Side-chain replacements in a nanobody designed against Holliday junction resolvase

The target was Holliday junction resolvase, an enzyme that cuts four-way DNA junctions. The site lay mainly along its C-terminal helix, where hydrophobic and charged residues alternate, and extended onto neighboring segments.

Target sequence, possibly a single domain: MGGKSSQQKGKRFEREVAKQINKKFETNVRRTPLSGGLNFKGDIICIDDNSIISEFSWECKNQEKLNIWKALQQSKNDAPARTMPVVVFRKNHSLDYIALELEDFLNIIKELEDLR

Starting nanobody: QVQLVESGGGLVQAGGSLRLSCAASGLDYRFYIMGWFRQAPGKEREFVAAIGFLGNTKYADSVKGRFTISRDNSKNTQYLQMNSLKPEDTAVYYCAAEDLRYSRGFDDYDYWGQGTQVTVSS

Structure prediction before any mutation:
Amino acid sequence: MGGKSSQQKGKRFEREVAKQINKKFETNVRRTPLSGGLNFKGDIICIDDNSIISEFSWECKNQEKLNIWKALQQSKNDAPARTMPVVVFRKNHSLDYIALELEDFLNIIKELEDLR
Amino acid sequence: QVQLVESGGGLVQAGGSLRLSCAASGLDYRFYIMGWFRQAPGKEREFVAAIGFLGNTKYADSVKGRFTISRDNSKNTQYLQMNSLKPEDTAVYYCAAEDLRYSRGFDDYDYWGQGTQVTVSS
Repeated sequence: MGGKSSQQKGKRFEREVAKQINKKFETNVRRTPLSGGLNFKGDIICIDDNSIISEFSWECKNQEKLNIWKALQQSKNDAPARTMPVVVFRKNHSLDYIALELEDFLNIIKELEDLR
Repeated sequence: QVQLVESGGGLVQAGGSLRLSCAASGLDYRFYIMGWFRQAPGKEREFVAAIGFLGNTKYADSVKGRFTISRDNSKNTQYLQMNSLKPEDTAVYYCAAEDLRYSRGFDDYDYWGQGTQVTVSS
């Protein structure tokens, strides 16, 4: 378990994911505060109440040996009511990937199809 | 069991505004598109506006720029703000919901409210 170095690697990845989202959506997404007083869960949070990004609960994993089943279960357990749990993940020298329940993804596509 | 209850209809002069509300029970937002339809006497029911669980919206061309659909997830309620009303907006307005899990086709709305009358006088 890499201890402090693994924690810093994970925190850096969280900041990078938040930056990516903010760049694409012009949003105010940041790492979830540890001492915010409210029940903040997930690895990153969108401050903008009406942003589409806030419809998701974001877990970030930067690991060489990721147990995707445990990550998905953690994401579901941490997700606030009425949000879609997602896991954003990477390993060294890889692209960034996202995992979520198939039903949630299909509902997203269906809404886009029906409202275009 | 899904139930939709409209409110906020009434009589208004041309150029005026109304806000319709649709309170929903028995549904989970992640699985529904909420919409408004209207039917004038002697005409077929027509689409007015819709809002999805992601917040995407769609409007009929005849109401774009004048009507705004919105929702309040905490109250399980959606709203239709109707501005710059015209006599041709006179109709019974229906709230409707499309269940994305069971939708078989484009604009296949599964649940309907009983309607609220909007009358725009000249």

Residues are numbered sequentially along each chain, not by an antibody scheme. All structures and binding outcomes were predictions from modeled interfaces, not measurements. Each step was made on, and compared with, the best design so far.

The first step was p.Glu98Leu/p.Leu100Ile/p.Ser103Ile, all in CDR3. The variant was predicted to be impaired in binding. Binder Glu98 had sat near the like-charged target Asp114, Leu100 had rested on target Lys110, and Ser103 had grazed both. Removing a repulsion might have helped, but the variant had no reliable modeled pose to explain the loss. The starting design was kept.

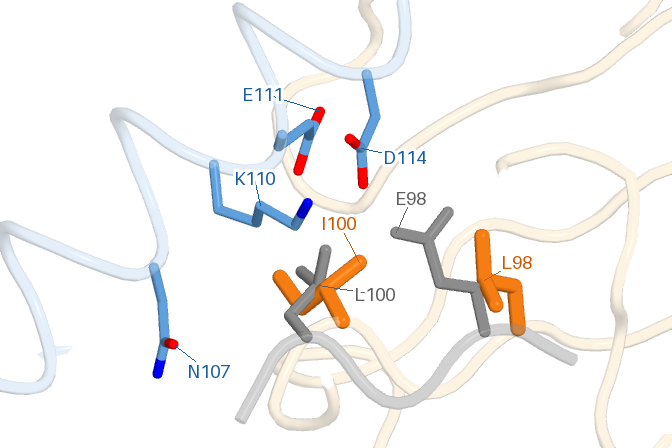
Replacements p.Leu100Ile and p.Glu98Leu near target Asn107, Lys110, Glu111 and Asp114, with old side chains gray, new ones orange and target residues blue. Each close-up shows one of several predicted models, with close polar atoms joined by dashes; some don't hold up in repeat predictions, and the text doesn't count them.

The next step, p.Ile33Val/p.Asn56Gly, weakened predicted affinity. In CDR1, Ile33 had leaned on target Asp114 and Leu115. In CDR2, Asn56 had hydrogen-bonded to target Glu111 and touched Leu115. No dependable pose emerged, but trimming both side chains plausibly left Leu115 poorly covered. The pair was discarded.

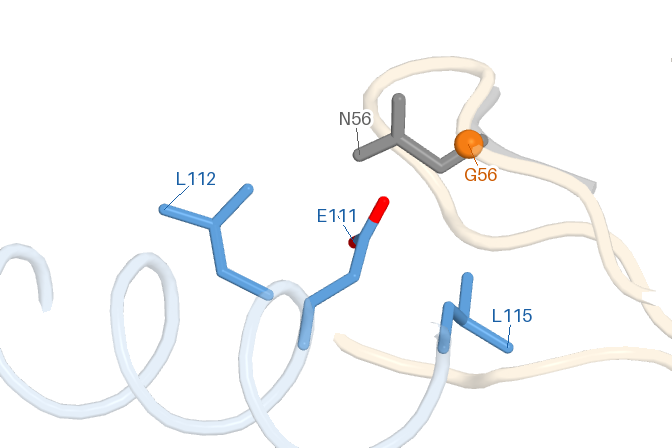
Replacement p.Asn56Gly beside target Glu111, Leu112 and Leu115.

For p.Asp28Glu/p.Leu54Ile/p.Asn56Thr, binding was expected to rise. In CDR2, Ile54 kept leucine's contacts with target Ile52, Ile108 and Glu111 and also reached Leu112. Thr56 preserved the hydrogen bonds to target Glu111 and the contact with Leu115, and now packed against Glu111 too. Binder Gly55 gained a backbone hydrogen bond to that glutamate, while Phe53 shifted from the C-terminal helix toward target Glu55. A closer CDR2 fit may have outweighed the loss of the salt bridge between CDR1 position 28 and target Arg82. All three replacements were carried forward.

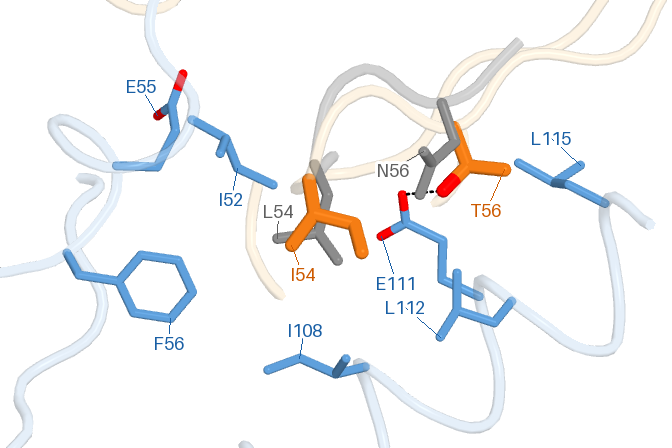
Replacements p.Leu54Ile and p.Asn56Thr among target Ile52, Ile108, Glu111, Leu112 and Leu115.

The predicted affinity of p.Tyr29Pro/p.Leu100Ile came out ahead. Pro29 in CDR1 lay against target Arg82 as tyrosine had, and Ile100 matched leucine's contacts, by then target Asn107, Lys110 and Glu111. The gains lay elsewhere: binder Arg30 packed against target Asp104, and framework Asn73 against target Glu55, while Ser74 took over Asn73's backbone hydrogen bond to Arg82. Proline may have steadied CDR1, although its effect was not isolated. This became the best design so far.

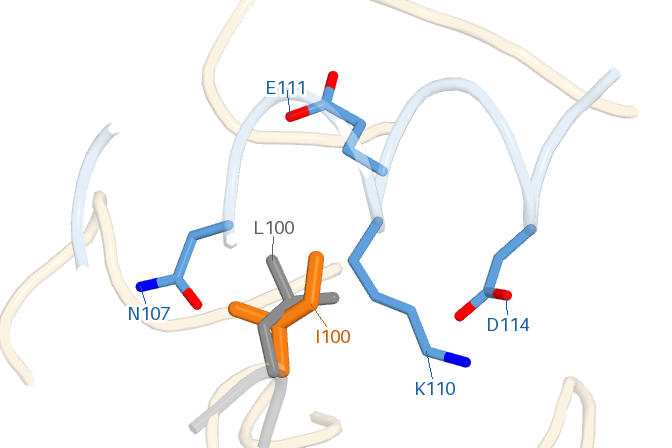
Replacement p.Leu100Ile facing target Asn107, Lys110, Glu111 and Asp114.

In modeled binding, the p.Phe53Tyr/p.Ile100His/p.Arg101Asn variant was severely impaired. Binder Phe53 had lain against target Glu55 and Met84, Ile100 against the helix, and Arg101 against target Glu103. The step added polarity at two packing positions and removed a positive charge beside an acid. Any of these could have hurt, and no trustworthy pose distinguished them. It was rejected.

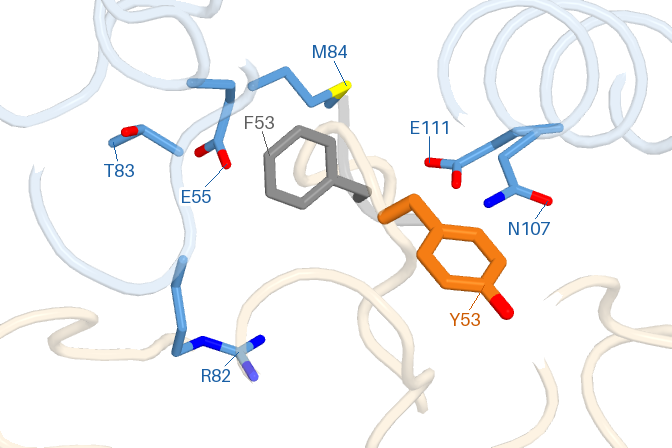
Replacement p.Phe53Tyr near target Glu55, Arg82, Thr83 and Met84.

The combination p.Ile54Leu/p.Ile100Leu/p.Ser103Ala lowered predicted affinity. Binder Ile54 had by then nestled among target Ile52, Phe56, Ile108, Glu111 and Leu112. Leucine picked up target Glu55 but no longer packed against Glu111 or Leu112, suggesting that the position of the side-chain branch mattered. Binder Leu100 kept the same partners, Ala103 made no lasting contact, and Phe106 left target Leu115. None of the replacements was retained.

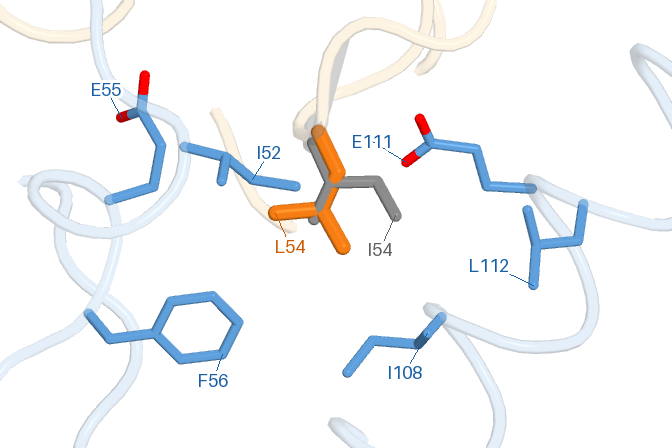
Replacement p.Ile54Leu among target Ile52, Glu55, Phe56, Ile108, Glu111 and Leu112.

With p.Ala50Ile/p.Ile100Val, binding was expected to fall sharply. Ala50 in CDR2 had only brushed target Leu115, so isoleucine may have crowded its surroundings, while valine offered less surface to target Asn107, Lys110 and Glu111. Neither idea could be checked without a credible pose, and the pair was dropped.

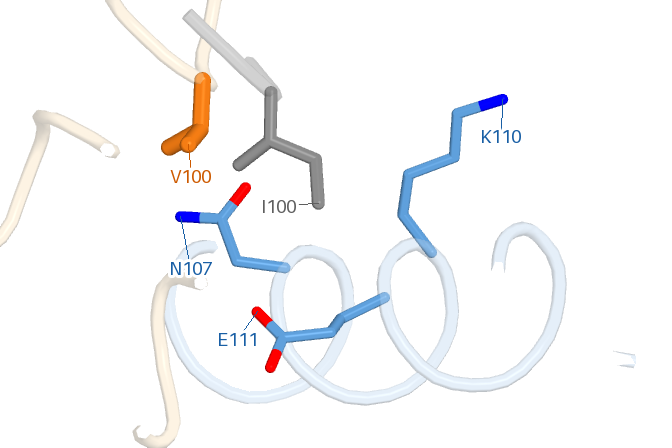
Replacement p.Ile100Val opposite target Asn107, Lys110 and Glu111.

The computed affinity of p.Arg30Lys/p.Ile33His/p.Thr57Phe came out far behind. Binder Arg30 had packed on target Met84 and formed a salt bridge with Asp104; lysine kept the charge but lacked the broad guanidinium group. Histidine made position 33 more polar beside target Leu115, and phenylalanine added bulk where CDR2 Thr57 had scarcely reached that leucine. The complex could not be modeled with confidence, leaving the cause unresolved. The variant was set aside.

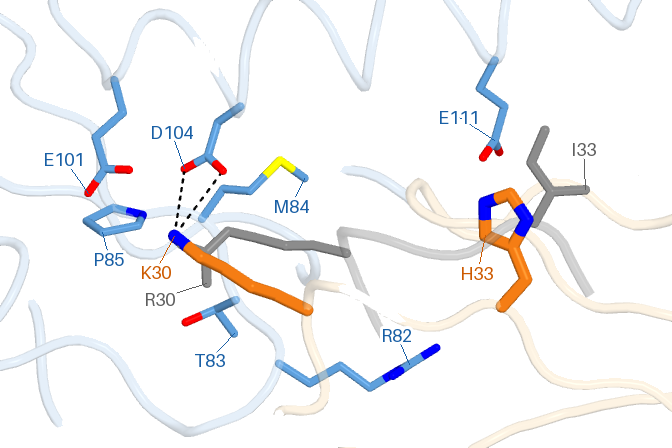
Replacements p.Arg30Lys and p.Ile33His with target Thr83, Met84, Asp104 and Glu111.

The p.Glu28Phe/p.Gly52Tyr variant was predicted to be greatly impaired. Binder Glu28 had skimmed target Arg82 and Thr83, and Gly52 in CDR2 had skimmed Glu111 and Leu115. Light contact need not mean spare room, and a ring in place of glycine may have obstructed the loop's approach. No firm pose was available to test this, and neither replacement was kept.

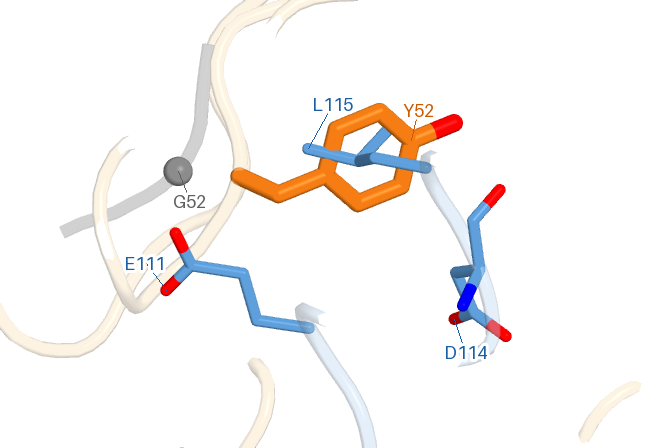
Replacement p.Gly52Tyr, laid onto the earlier design's pose, beside target Glu111, Asp114 and Leu115.

The step p.Glu28Lys/p.Ser103Ala/p.Phe106Ala reduced modeled affinity. In CDR3, Ala106 lost phenylalanine's contact with target Leu115, and Ala103 lost serine's marginal contacts. Binder Lys28 only grazed target Ala81. Binder Arg30 gained a hydrogen bond to the backbone of target Thr83 but stopped packing against Asp104, while Gly55 and Asn76 lost contacts with target Glu111 and Arg82, respectively. These scattered losses probably added up, and the variant was not adopted.

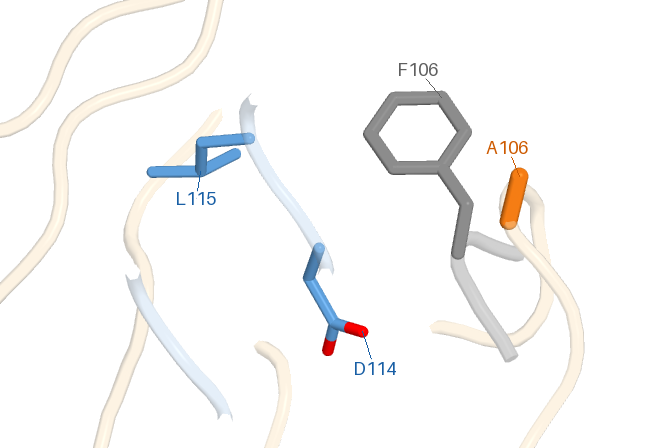
Replacement p.Phe106Ala near target Asp114 and Leu115.

For p.Ile54Leu/p.Ile100Leu, the model expected binding to fall. Binder Leu54 again gave up packing against target Glu111 and Leu112, and Gly55 lost its hydrogen bond to Glu111. Binder Asn73 and Phe106 also lost packing, whereas position 100 kept its partners. The earlier decline with this pair had therefore not required p.Ser103Ala, and the contacts pointed toward position 54. Both isoleucines stayed.

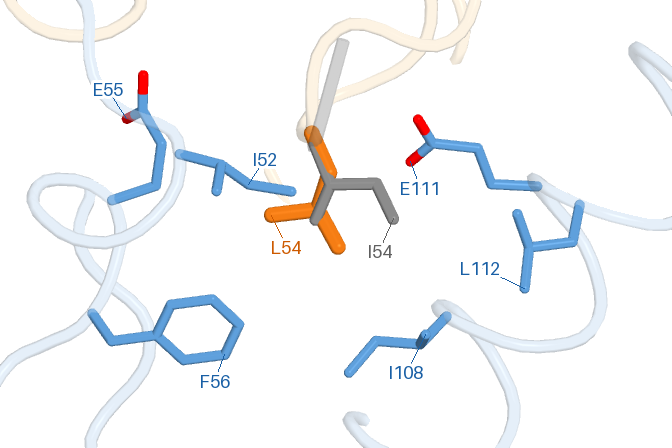
Replacement p.Ile54Leu with target Ile52, Phe56, Ile108, Glu111 and Leu112.

The predicted affinity of p.Phe31Tyr/p.Glu98Lys/p.Ile100Leu came out ahead. Binder Lys98 turned the like-charge encounter with target Asp114 into a salt bridge. Tyr31 in CDR1 remained peripheral, near target Asp104 and Asn107. Binder Leu100 held target Asn107 and Lys110 but not Glu111, and Phe106 left Leu115. Charge reversal was the likeliest source of the gain, though it was not tested alone. All three replacements entered the best design so far.

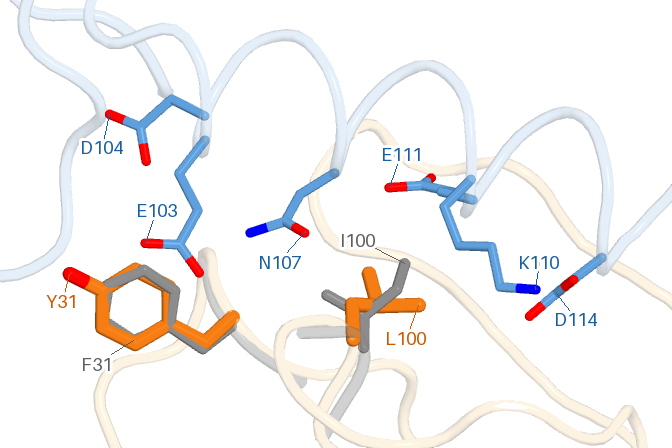
Replacements p.Ile100Leu and p.Phe31Tyr facing target Glu103, Asp104, Asn107 and Lys110.

Predicted binding of p.Ile33Leu/p.Leu100Lys/p.Arg101Ala was badly impaired. Binder Ile33 had touched target Leu115. Lysine at position 100 put a positive charge where leucine had met target Lys110, and alanine removed the arginine beside target Glu103. Poorer charge matching was a reasonable inference, but no convincing pose supported it. The variant was abandoned.

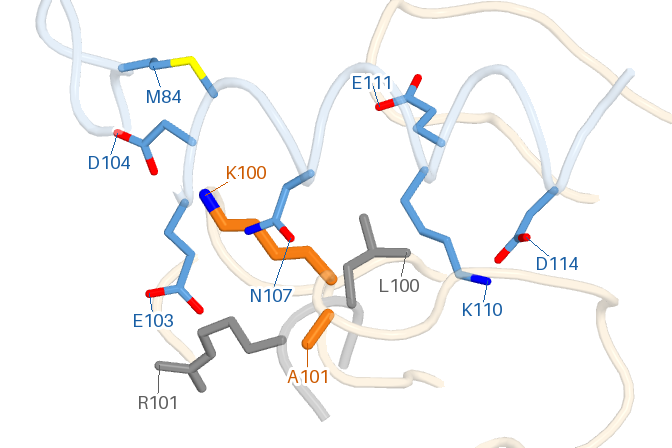
Replacements p.Leu100Lys and p.Arg101Ala, laid onto the earlier design's pose, near target Glu103, Asn107 and Lys110.

The combination p.Arg30Phe/p.Ile33Leu/p.Lys98His weakened computed affinity. Binder Phe30 packed against target Thr83, Met84 and Asp104 but could not reproduce arginine's salt bridge to Asp104 or its hydrogen bond to the Thr83 backbone. Binder His98 offered target Asp114 a hydrogen bond in place of a salt bridge. Leu33 added target Glu111 to its contacts and binder Phe106 regained Leu115, but Phe53 and Ile54 lost some packing. The new contacts apparently did not repay the lost charge pairs, and the variant was rejected.

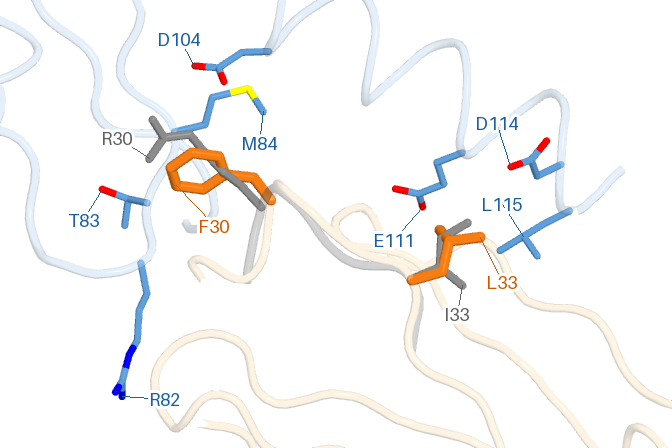
Replacements p.Arg30Phe and p.Ile33Leu with target Thr83, Met84, Asp104, Glu111 and Leu115.

For p.Ile33Phe/p.Ile51Pro/p.Phe53Tyr, binding was expected to drop steeply. Phenylalanine enlarged the side chain facing target Leu115, and tyrosine added a hydroxyl near target Glu55, Thr83 and Met84. Binder Ile51 had hardly touched the target, but proline there could have distorted the start of CDR2. With no reliable pose, these possibilities remained open. Nothing was carried forward.

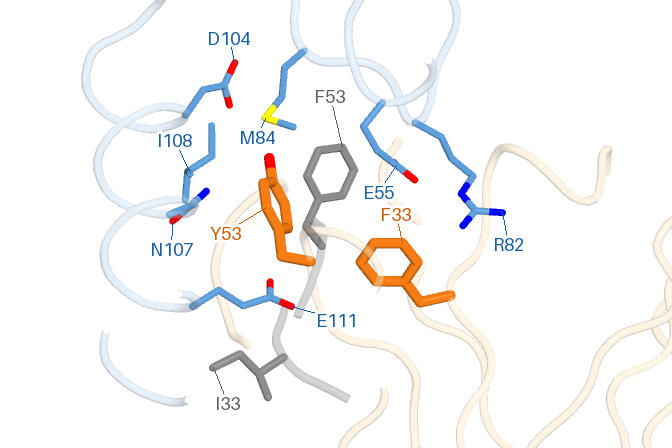
Replacements p.Phe53Tyr and p.Ile33Phe with target Glu55, Met84, Ile108 and Glu111.

The modeled affinity of p.Ile33Tyr/p.Ile54Asn/p.Leu100Phe came out far behind. Asparagine placed a polar amide where binder Ile54 had met target Ile52, Phe56, Ile108 and Leu112. Rings replaced the aliphatic side chains facing target Leu115 and Lys110. Lost hydrophobic contact and crowding were both plausible, but the pose was too uncertain to tell. The variant was discarded.

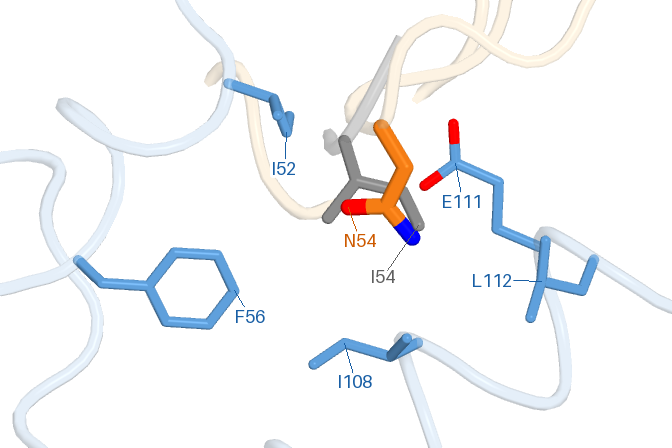
Replacement p.Ile54Asn among target Ile52, Phe56, Ile108, Glu111 and Leu112.

The best design overall was p.Asp28Glu/p.Tyr29Pro/p.Phe31Tyr/p.Leu54Ile/p.Asn56Thr/p.Glu98Lys, with position 100 back at leucine. It was predicted to bind far better than the starting nanobody, through a confidently modeled interface.

Final sequence: QVQLVESGGGLVQAGGSLRLSCAASGLEPRYYIMGWFRQAPGKEREFVAAIGFIGTTKYADSVKGRFTISRDNSKNTQYLQMNSLKPEDTAVYYCAAKDLRYSRGFDDYDYWGQGTQVTVSS

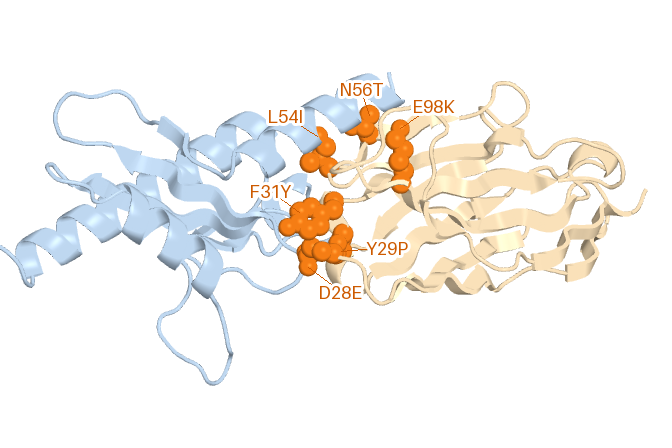
The whole final complex, with the target pale blue, the binder pale orange and side chains that differ from the start as orange spheres.

The predictions favored a CDR2 fitted closely to the target. Binder Ile54 filled the hydrophobic patch of target Ile52, Phe56, Ile108 and Leu112, Phe53 covered Met84, and the backbone of positions 53 to 56, with the small polar Thr56, hydrogen-bonded to Glu111. Around this center they favored positive side chains facing acids: binder Arg30 at target Asp104, Lys98 at Asp114 and Arg101 at Glu103. Medium-sized aliphatic residues suited the remaining helix surface, with binder Ile33 on target Leu115 and leucine or isoleucine at position 100 on Asn107 and Lys110. Binder Pro29 and the adjacent framework held target Arg82.

Because replacements came in groups, the cautions applied to combinations rather than single residues. The predictions disfavored variants with added bulk at binder positions 33, 50, 52 or 57, tyrosine at 53, leucine or a polar residue at 54, lysine opposite target Lys110, or the loss of the positive charges that met the target's acids.